# Fitting a minibinder to prephenate dehydratase

A tryptophan sits just ahead of a short strand in prephenate dehydratase from an unclassified Roseateles. It belongs to a site built from loops, strands and a largely hydrophobic helix, which our 75-residue minibinder approaches. All structures and changes in binding here come from computation, with nothing measured.

Target sequence, possibly one domain of the enzyme: MSRSTSAPWARALAGRCIAHAESWEGGSVLSRHLGTQAQRQVCGSLDAVHAAVAQGDCAMGLLPLESSQEGMVNRSHDLLFAGGVKVVGELMHETTDGASTPTFVRYGLIAPTHHPSDGRDDRVMVAVVLPQRTGSLLDLLMPLAHRDIGIGHWCSRPARVEGWHYRFHFTLCALADSEDVQQALRDAASHCSELRLLGRFRAAWSR

Starting binder: SEQKGVIRVLGKFQLEIILQVTKLDDGSYRIRATSKSGTRARFDVSESGVEVTPLNADELDDDLQDFLDDLEAIV

Each round makes substitutions in the baseline, the best binder so far.

## Round 1

Problem: Binder Gln14, in a loop, rests on target Trp205. Should we expect Gln14Leu to leave binding intact, or change it?

Solution: Leave it intact, the prediction says. Leucine finds no steady partner, while binder Leu10 gains contact with target Gly152. The Trp205 contact seems dispensable here, and the baseline stands.

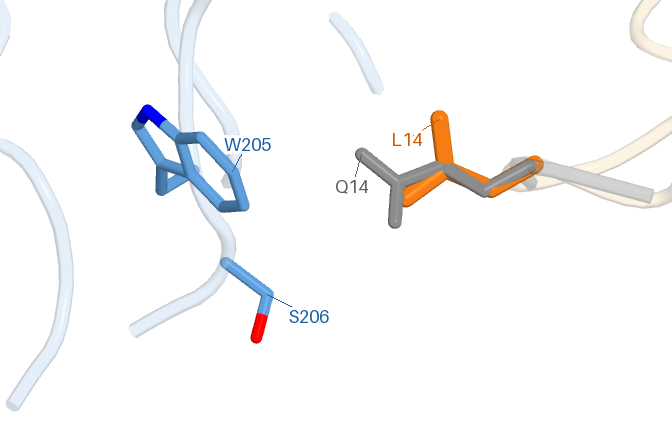
Gln14Leu near target Trp205 and Ser206, with the old side chain gray, the new one orange and target residues blue. The close-ups each come from a single predicted structure, whose polar contacts are dashed; the text counts only contacts that most of the models share.

## Round 2

Problem: Binder loop residue Glu47 grazes target Thr134, and Leu71, in the binder's helix, lies against target Leu138. Would Glu47Leu with Leu71Gln hurt how the binder sticks?

Solution: Yes, it is predicted to hurt, and no reliable pose emerges. Polar glutamine may suit Leu138 poorly, though either substitution could be responsible.

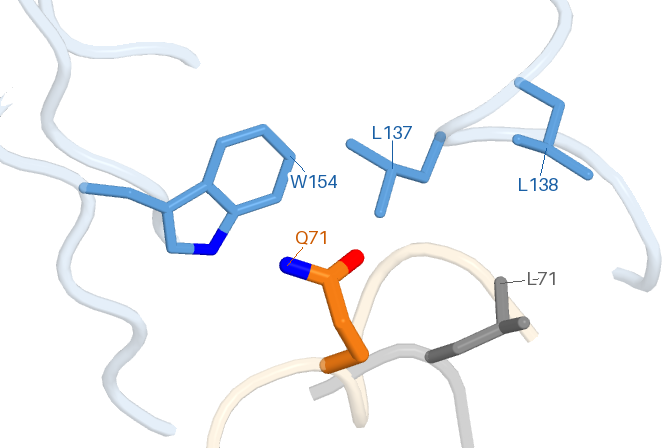
Leu71Gln, overlaid on the baseline pose, with target Leu137, Leu138 and Trp154.

## Round 3

Problem: Arg8, in the binder's first strand, pairs its backbone with target Ile151. Val21, in the second, touches target Met142. In the model, do Arg8Gly and Val21Ala tighten or loosen the complex?

Solution: They loosen the modelled complex and leave its geometry uncertain. Flexible glycine may weaken the strand, and alanine offers less hydrophobic surface, but the effects cannot be separated.

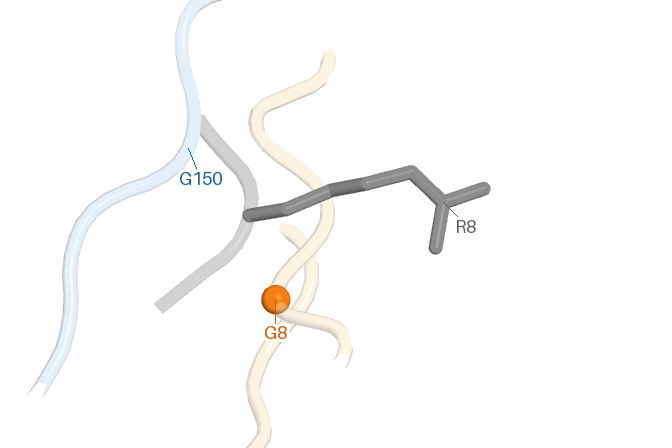
Arg8Gly, overlaid on the baseline pose, near target Gly150.

## Round 4

Problem: Binder Glu47 only brushes target Thr134. Should we expect Glu47Phe to change binding?

Solution: No, predicted binding is about the same. The ring settles against Thr134, but this apparently peripheral contact earns it no place in the baseline.

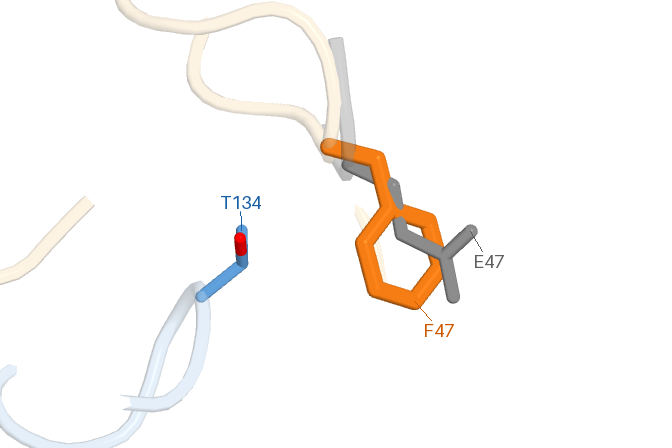
Glu47Phe beside target Thr134.

## Round 5

Problem: Binder Arg8 makes a backbone hydrogen bond with target Ile151. Would Arg8Lys hurt the interaction?

Solution: No, the model suggests no real effect. Lysine preserves the bond and the positive charge, which probably explains the tolerance. Binder Ile74 gains a backbone bond to target Arg133, but the baseline keeps arginine.

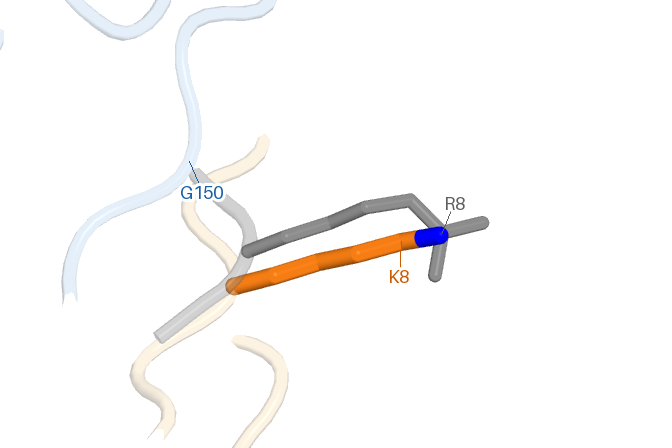
Arg8Lys near target Gly150.

## Round 6

Problem: Binder Arg8 pairs with target Ile151, while Lys23, in the second strand, forms a salt bridge with target Asp139. Do Arg8Tyr and Lys23Leu tighten or loosen the modelled complex?

Solution: They loosen it in the model, with no trustworthy pose. Leucine cannot form that salt bridge, a plausible cost, though the tyrosine may also contribute.

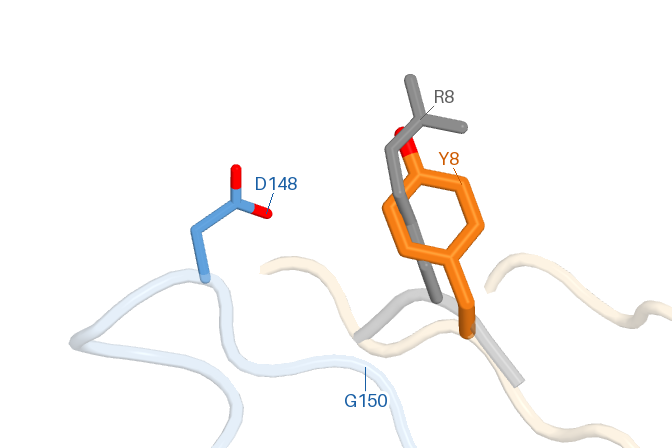
Arg8Tyr near target Asp148 and Gly150.

## Round 7

Problem: In the binder's first strand, Val6 skims target Ala145 and Asp148, and Ile7 nestles among target Leu141, Ala145 and Ile151. Should we expect Val6Gln with Ile7Gly to leave binding intact?

Solution: No, the prediction changes for the worse, and the binder's placement is doubtful. Glycine has no side chain to fill that hydrophobic patch, a likely cause, although Val6Gln is not tested separately.

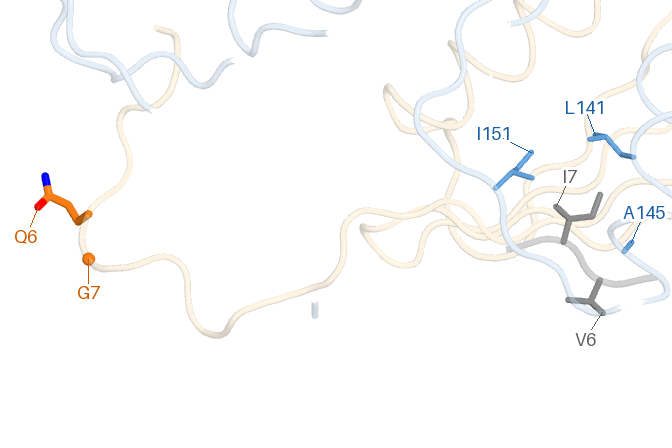
Ile7Gly and Val6Gln, overlaid on the baseline pose, with target Leu141, Ala145 and Ile151.

## Round 8

Problem: In the binder's third strand, Tyr29 touches target Gly135 and Leu138 and hydrogen-bonds to both the side chain and backbone of Asp139. Binder Ile31 also touches Leu138. Would Tyr29Phe with Ile31Asp hurt?

Solution: Yes, it is predicted to hurt, and the model cannot place the binder reliably. Phenylalanine lacks the bonding hydroxyl, and aspartate brings charge toward a leucine. Either could be costly.

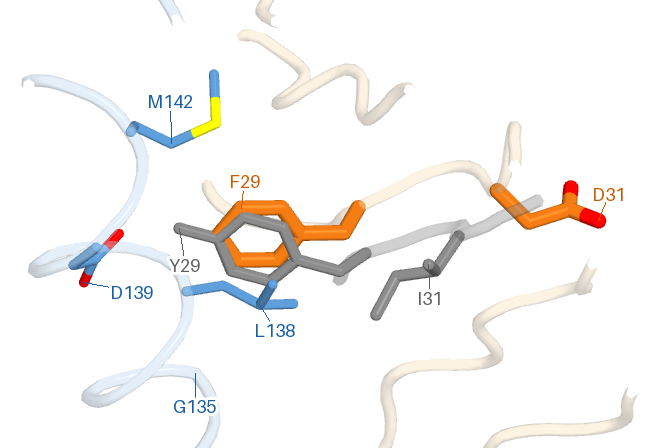
Tyr29Phe and Ile31Asp with target Gly135, Leu138, Asp139 and Met142.

## Round 9

Problem: Binder Gln14 leans on target Trp205. Ala73, in the binder's helix, touches target Tyr166 and hydrogen-bonds to it through its backbone. Do Gln14Met and Ala73Val tighten or loosen the modelled complex?

Solution: Neither; it is essentially unchanged, as is the baseline. Both packing contacts survive, Val73's backbone bonds to target Gln132 instead, and binder Leu10 meets target Gly152. These look like even exchanges.

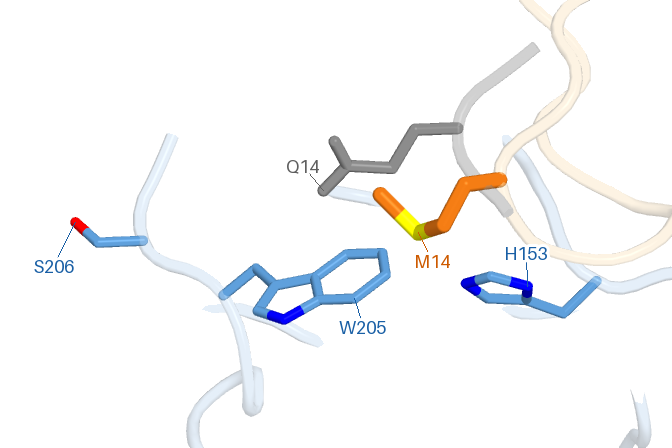
Gln14Met near target His153, Trp205 and Ser206.

## Round 10

Problem: Binder Lys12, in the loop after the first strand, lies against target Glu66. Should we expect Lys12Met to leave binding intact, or change it?

Solution: Change it, greatly for the better in the prediction, so Met12 enters the baseline. Methionine reaches target Glu66, Ser67, Ser68, Met92, Phe104, Val105 and Arg106. A flexible, uncharged chain probably fits this partly hydrophobic pocket without the cost of burying lysine's charge. Binder Phe13 gives up Glu66, and binder Ala73 gains a backbone bond to target Gln132.

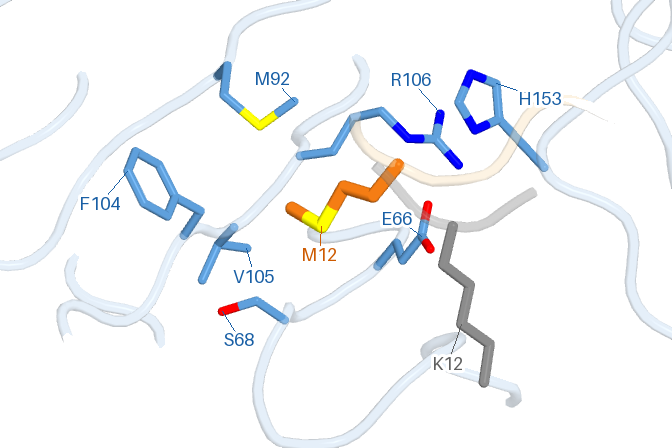
Lys12Met among target Glu66, Met92, Phe104 and Arg106.

## Round 11

Problem: Binder Met12 fills the pocket around target Met92 and Phe104, and binder Glu47 grazes target Thr134. Would Met12Thr with Glu47Gln hurt?

Solution: Yes, predicted binding weakens. Threonine hydrogen-bonds to target Glu66, Arg106 and His153 but packs only against Met92. Gln47 still just grazes Thr134, and binder Asp70 meets target Phe168. The new bonds probably fail to repay the lost packing, though the substitutions come together.

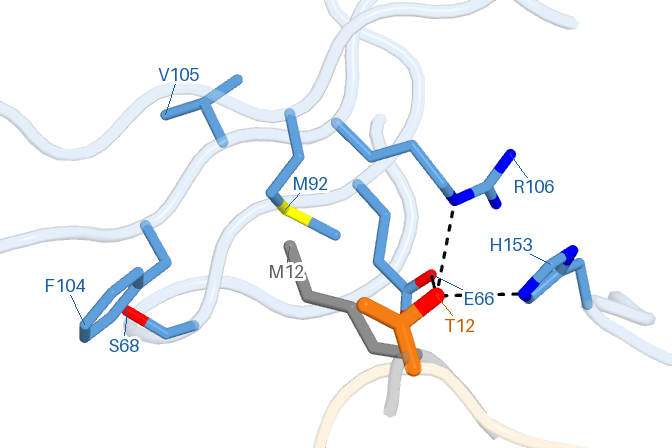
Met12Thr with target Glu66, Met92, Arg106 and His153.

## Round 12

Problem: In this baseline, binder Arg8 bonds to target Ile151 and also forms a salt bridge with target Asp148. Ile74, in the binder's helix, rests on target Tyr166. Do Arg8Trp and Ile74His tighten or loosen the modelled complex?

Solution: They loosen the computed complex. Tryptophan keeps the backbone bond but loses the bridge. Histidine only skims Tyr166 and the target stretch from Gln132 to Ser136. Either loss might matter, even as binder Asp70 gains target Phe168.

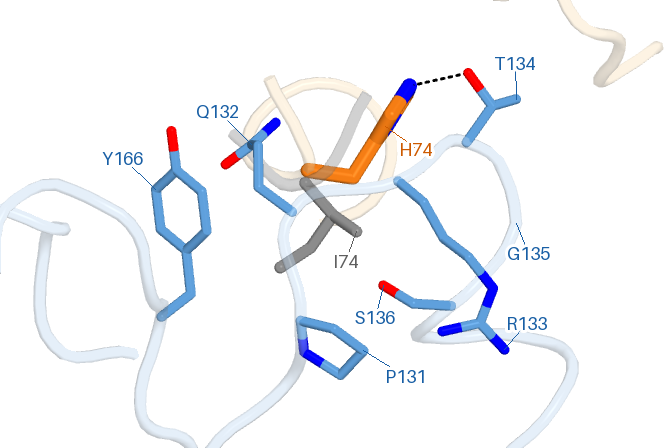
Ile74His near target Gln132, Arg133, Thr134 and Tyr166.

## Round 13

Problem: Binder Tyr29 now packs against target Leu138, Asp139 and Met142, still hydrogen-bonding to Asp139. Should we expect Tyr29Val to change binding?

Solution: Yes, the prediction is far worse, with no dependable pose. This lone substitution shows that the model relies on the tyrosine. Valine presumably lacks both the reach and the hydroxyl needed against the target helix.

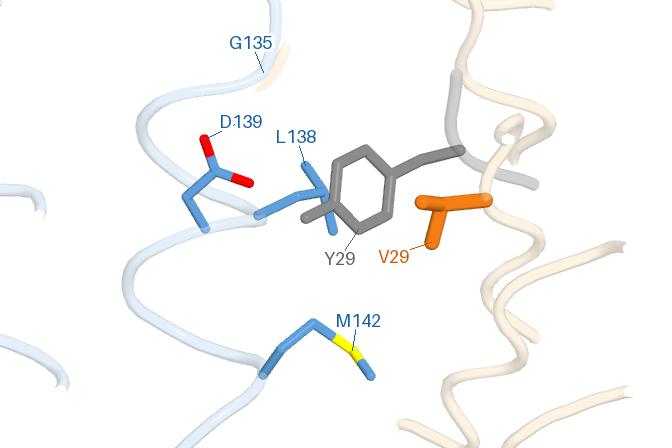
Tyr29Val facing target Gly135, Leu138, Asp139 and Met142.

## Round 14

Problem: Lys4, in the binder's first strand, lightly touches target Met142 and His146, while binder Tyr29 grips the helix at target Asp139. Would Lys4Ser with Tyr29Leu hurt?

Solution: Yes, it is predicted to hurt badly, and the pose is unresolved. Round 13 points toward position 29, since leucine also lacks the ring and hydroxyl. Serine's share is unknown.

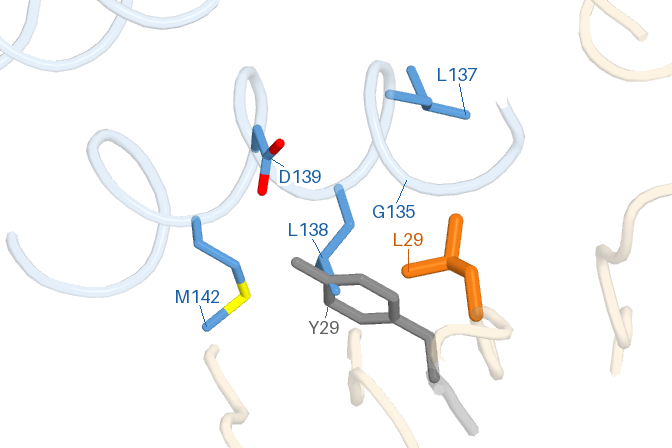
Tyr29Leu facing target Leu138, Asp139 and Met142.

## Round 15

Problem: In the binder's helix, Asp70 hydrogen-bonds to target Ser156 and Tyr166, and Ile74 lies on Tyr166. Do Asp70Arg and Ile74Val tighten or loosen the modelled complex?

Solution: They tighten it in the model, and both join the baseline. Arginine keeps a bond to Ser156, adds one to the backbone of target Trp154, and lies along Trp154 and Cys155. Valine has no steady contact. Arginine's long chain and bonding tip offer a plausible explanation, but neither substitution is isolated.

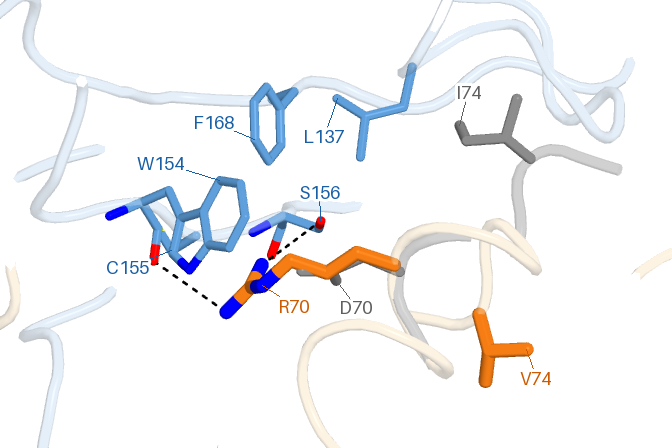
Asp70Arg and Ile74Val near target Trp154, Cys155 and Ser156, with the old binder overlaid on the new pose.

## Round 16

Problem: Binder Ile7 sits among target Leu141, Ala145 and Ile151, and binder Val21 touches target Met142. Should we expect Ile7Leu with Val21Ile to leave binding intact, or change it?

Solution: Change it, for the better according to the model, and both are carried forward. Leucine retains those partners and adds target Leu144, while isoleucine stays on Met142. Together they probably fit the helix's hydrophobic face more closely.

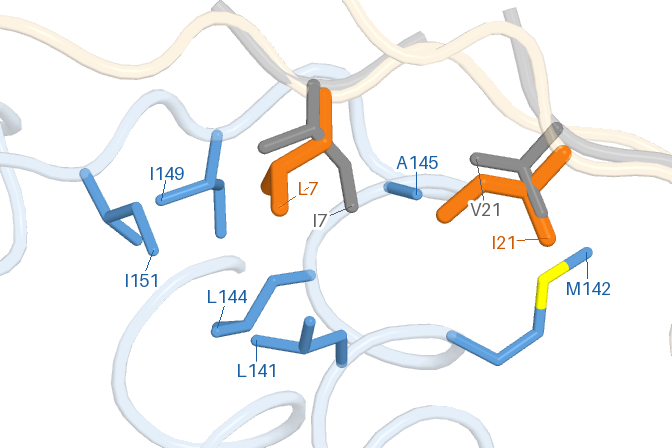
Ile7Leu and Val21Ile with target Leu141, Met142, Leu144, Ala145 and Ile151.

## Round 17

Problem: Leu10, in the binder's first strand, pairs its backbone with target Ile151 and His153 and touches target Cys173. Would Leu10Pro hurt?

Solution: Yes, the predicted loss is large. Proline touches the target from Ile151 to Trp154 and makes a backbone bond to Trp154, but the original pairing disappears. Binder Leu7 loses Ile151 and binder Met12 loses target Glu66 and Ser67, although binder Tyr29 gains target Met142. Lacking an amide hydrogen, proline likely disrupts the pairing that positions its neighbours.

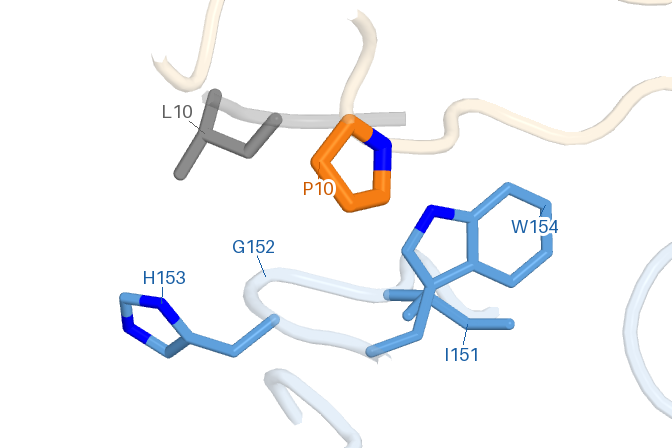
Leu10Pro beside target Ile151, Gly152, His153 and Trp154, with the old binder overlaid on the new pose.

## Round 18

Problem: Binder Glu2, in a loop, has no steady partner, while binder Met12 occupies the pocket lined by target Glu66, Met92 and Phe104. Do Glu2Leu and Met12Asp tighten or loosen the modelled complex?

Solution: They loosen the predicted complex. Leu2 also finds no partner. Aspartate touches and hydrogen-bonds to target His153 but sits near Glu66's like charge. Binder Leu10 loses its His153 bond, and binder Phe13 loses target Ser68 and Phe104. New contacts from binder Ile17 to target Trp154 and binder Tyr29 to target Met142 evidently do not compensate. Repulsion and an emptied pocket are the likely causes.

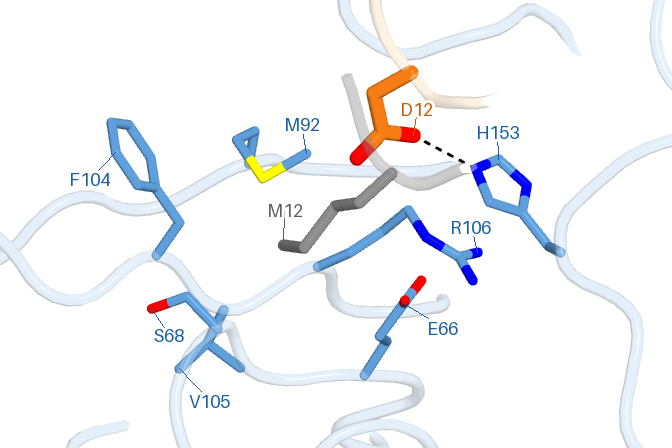
Met12Asp with target Glu66, Met92, Phe104 and His153.

## What the predictions favor

The best design is the baseline from round 16, carrying Ile7Leu, Lys12Met, Val21Ile, Asp70Arg and Ile74Val. It is predicted to bind far better than the starting binder, with a confidently modelled interface.

Final binder: SEQKGVLRVLGMFQLEIILQITKLDDGSYRIRATSKSGTRARFDVSESGVEVTPLNADELDDDLQDFLDRLEAVV

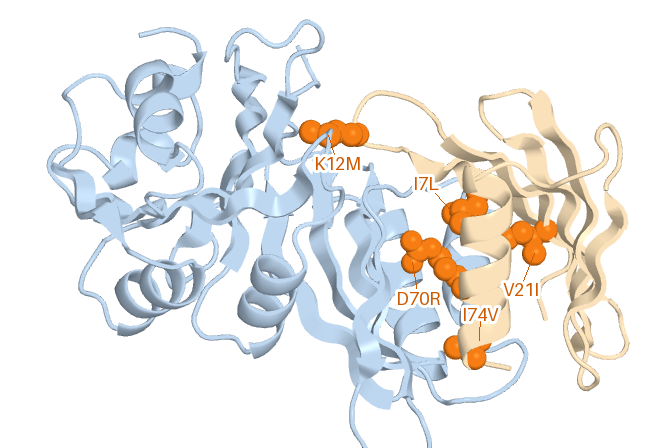
The final complex, with the target pale blue, the binder pale orange and side chains that differ from the start as orange spheres.

The predictions favor a binder strand that pairs with target Ile151 and His153 through positions 8 and 10. Just beyond it, position 12 does best with methionine, long and uncharged, in the pocket around target Met92 and Phe104.

Against the target helix, they favor hydrophobic binder side chains: Leu7 by Leu141 and Leu144, Ile21 on Met142, and Ile31, Val45 and Leu71 around Leu138. Binder Tyr29 supplies both a ring for packing and a hydroxyl for target Asp139, which binder Lys23 also engages. The best design adds salt bridging from binder Arg8 to target Asp148, and lays binder Arg70 along target Trp154, with Ala73 and Val74 on target Tyr166.

Binder positions 14 and 47 appear tolerant. The clearest things to avoid are proline at 10 and an aliphatic replacement for Tyr29. Paired substitutions also caution against short polar or acidic residues at 12, glycine in the first strand, and polar or charged side chains facing target Leu138.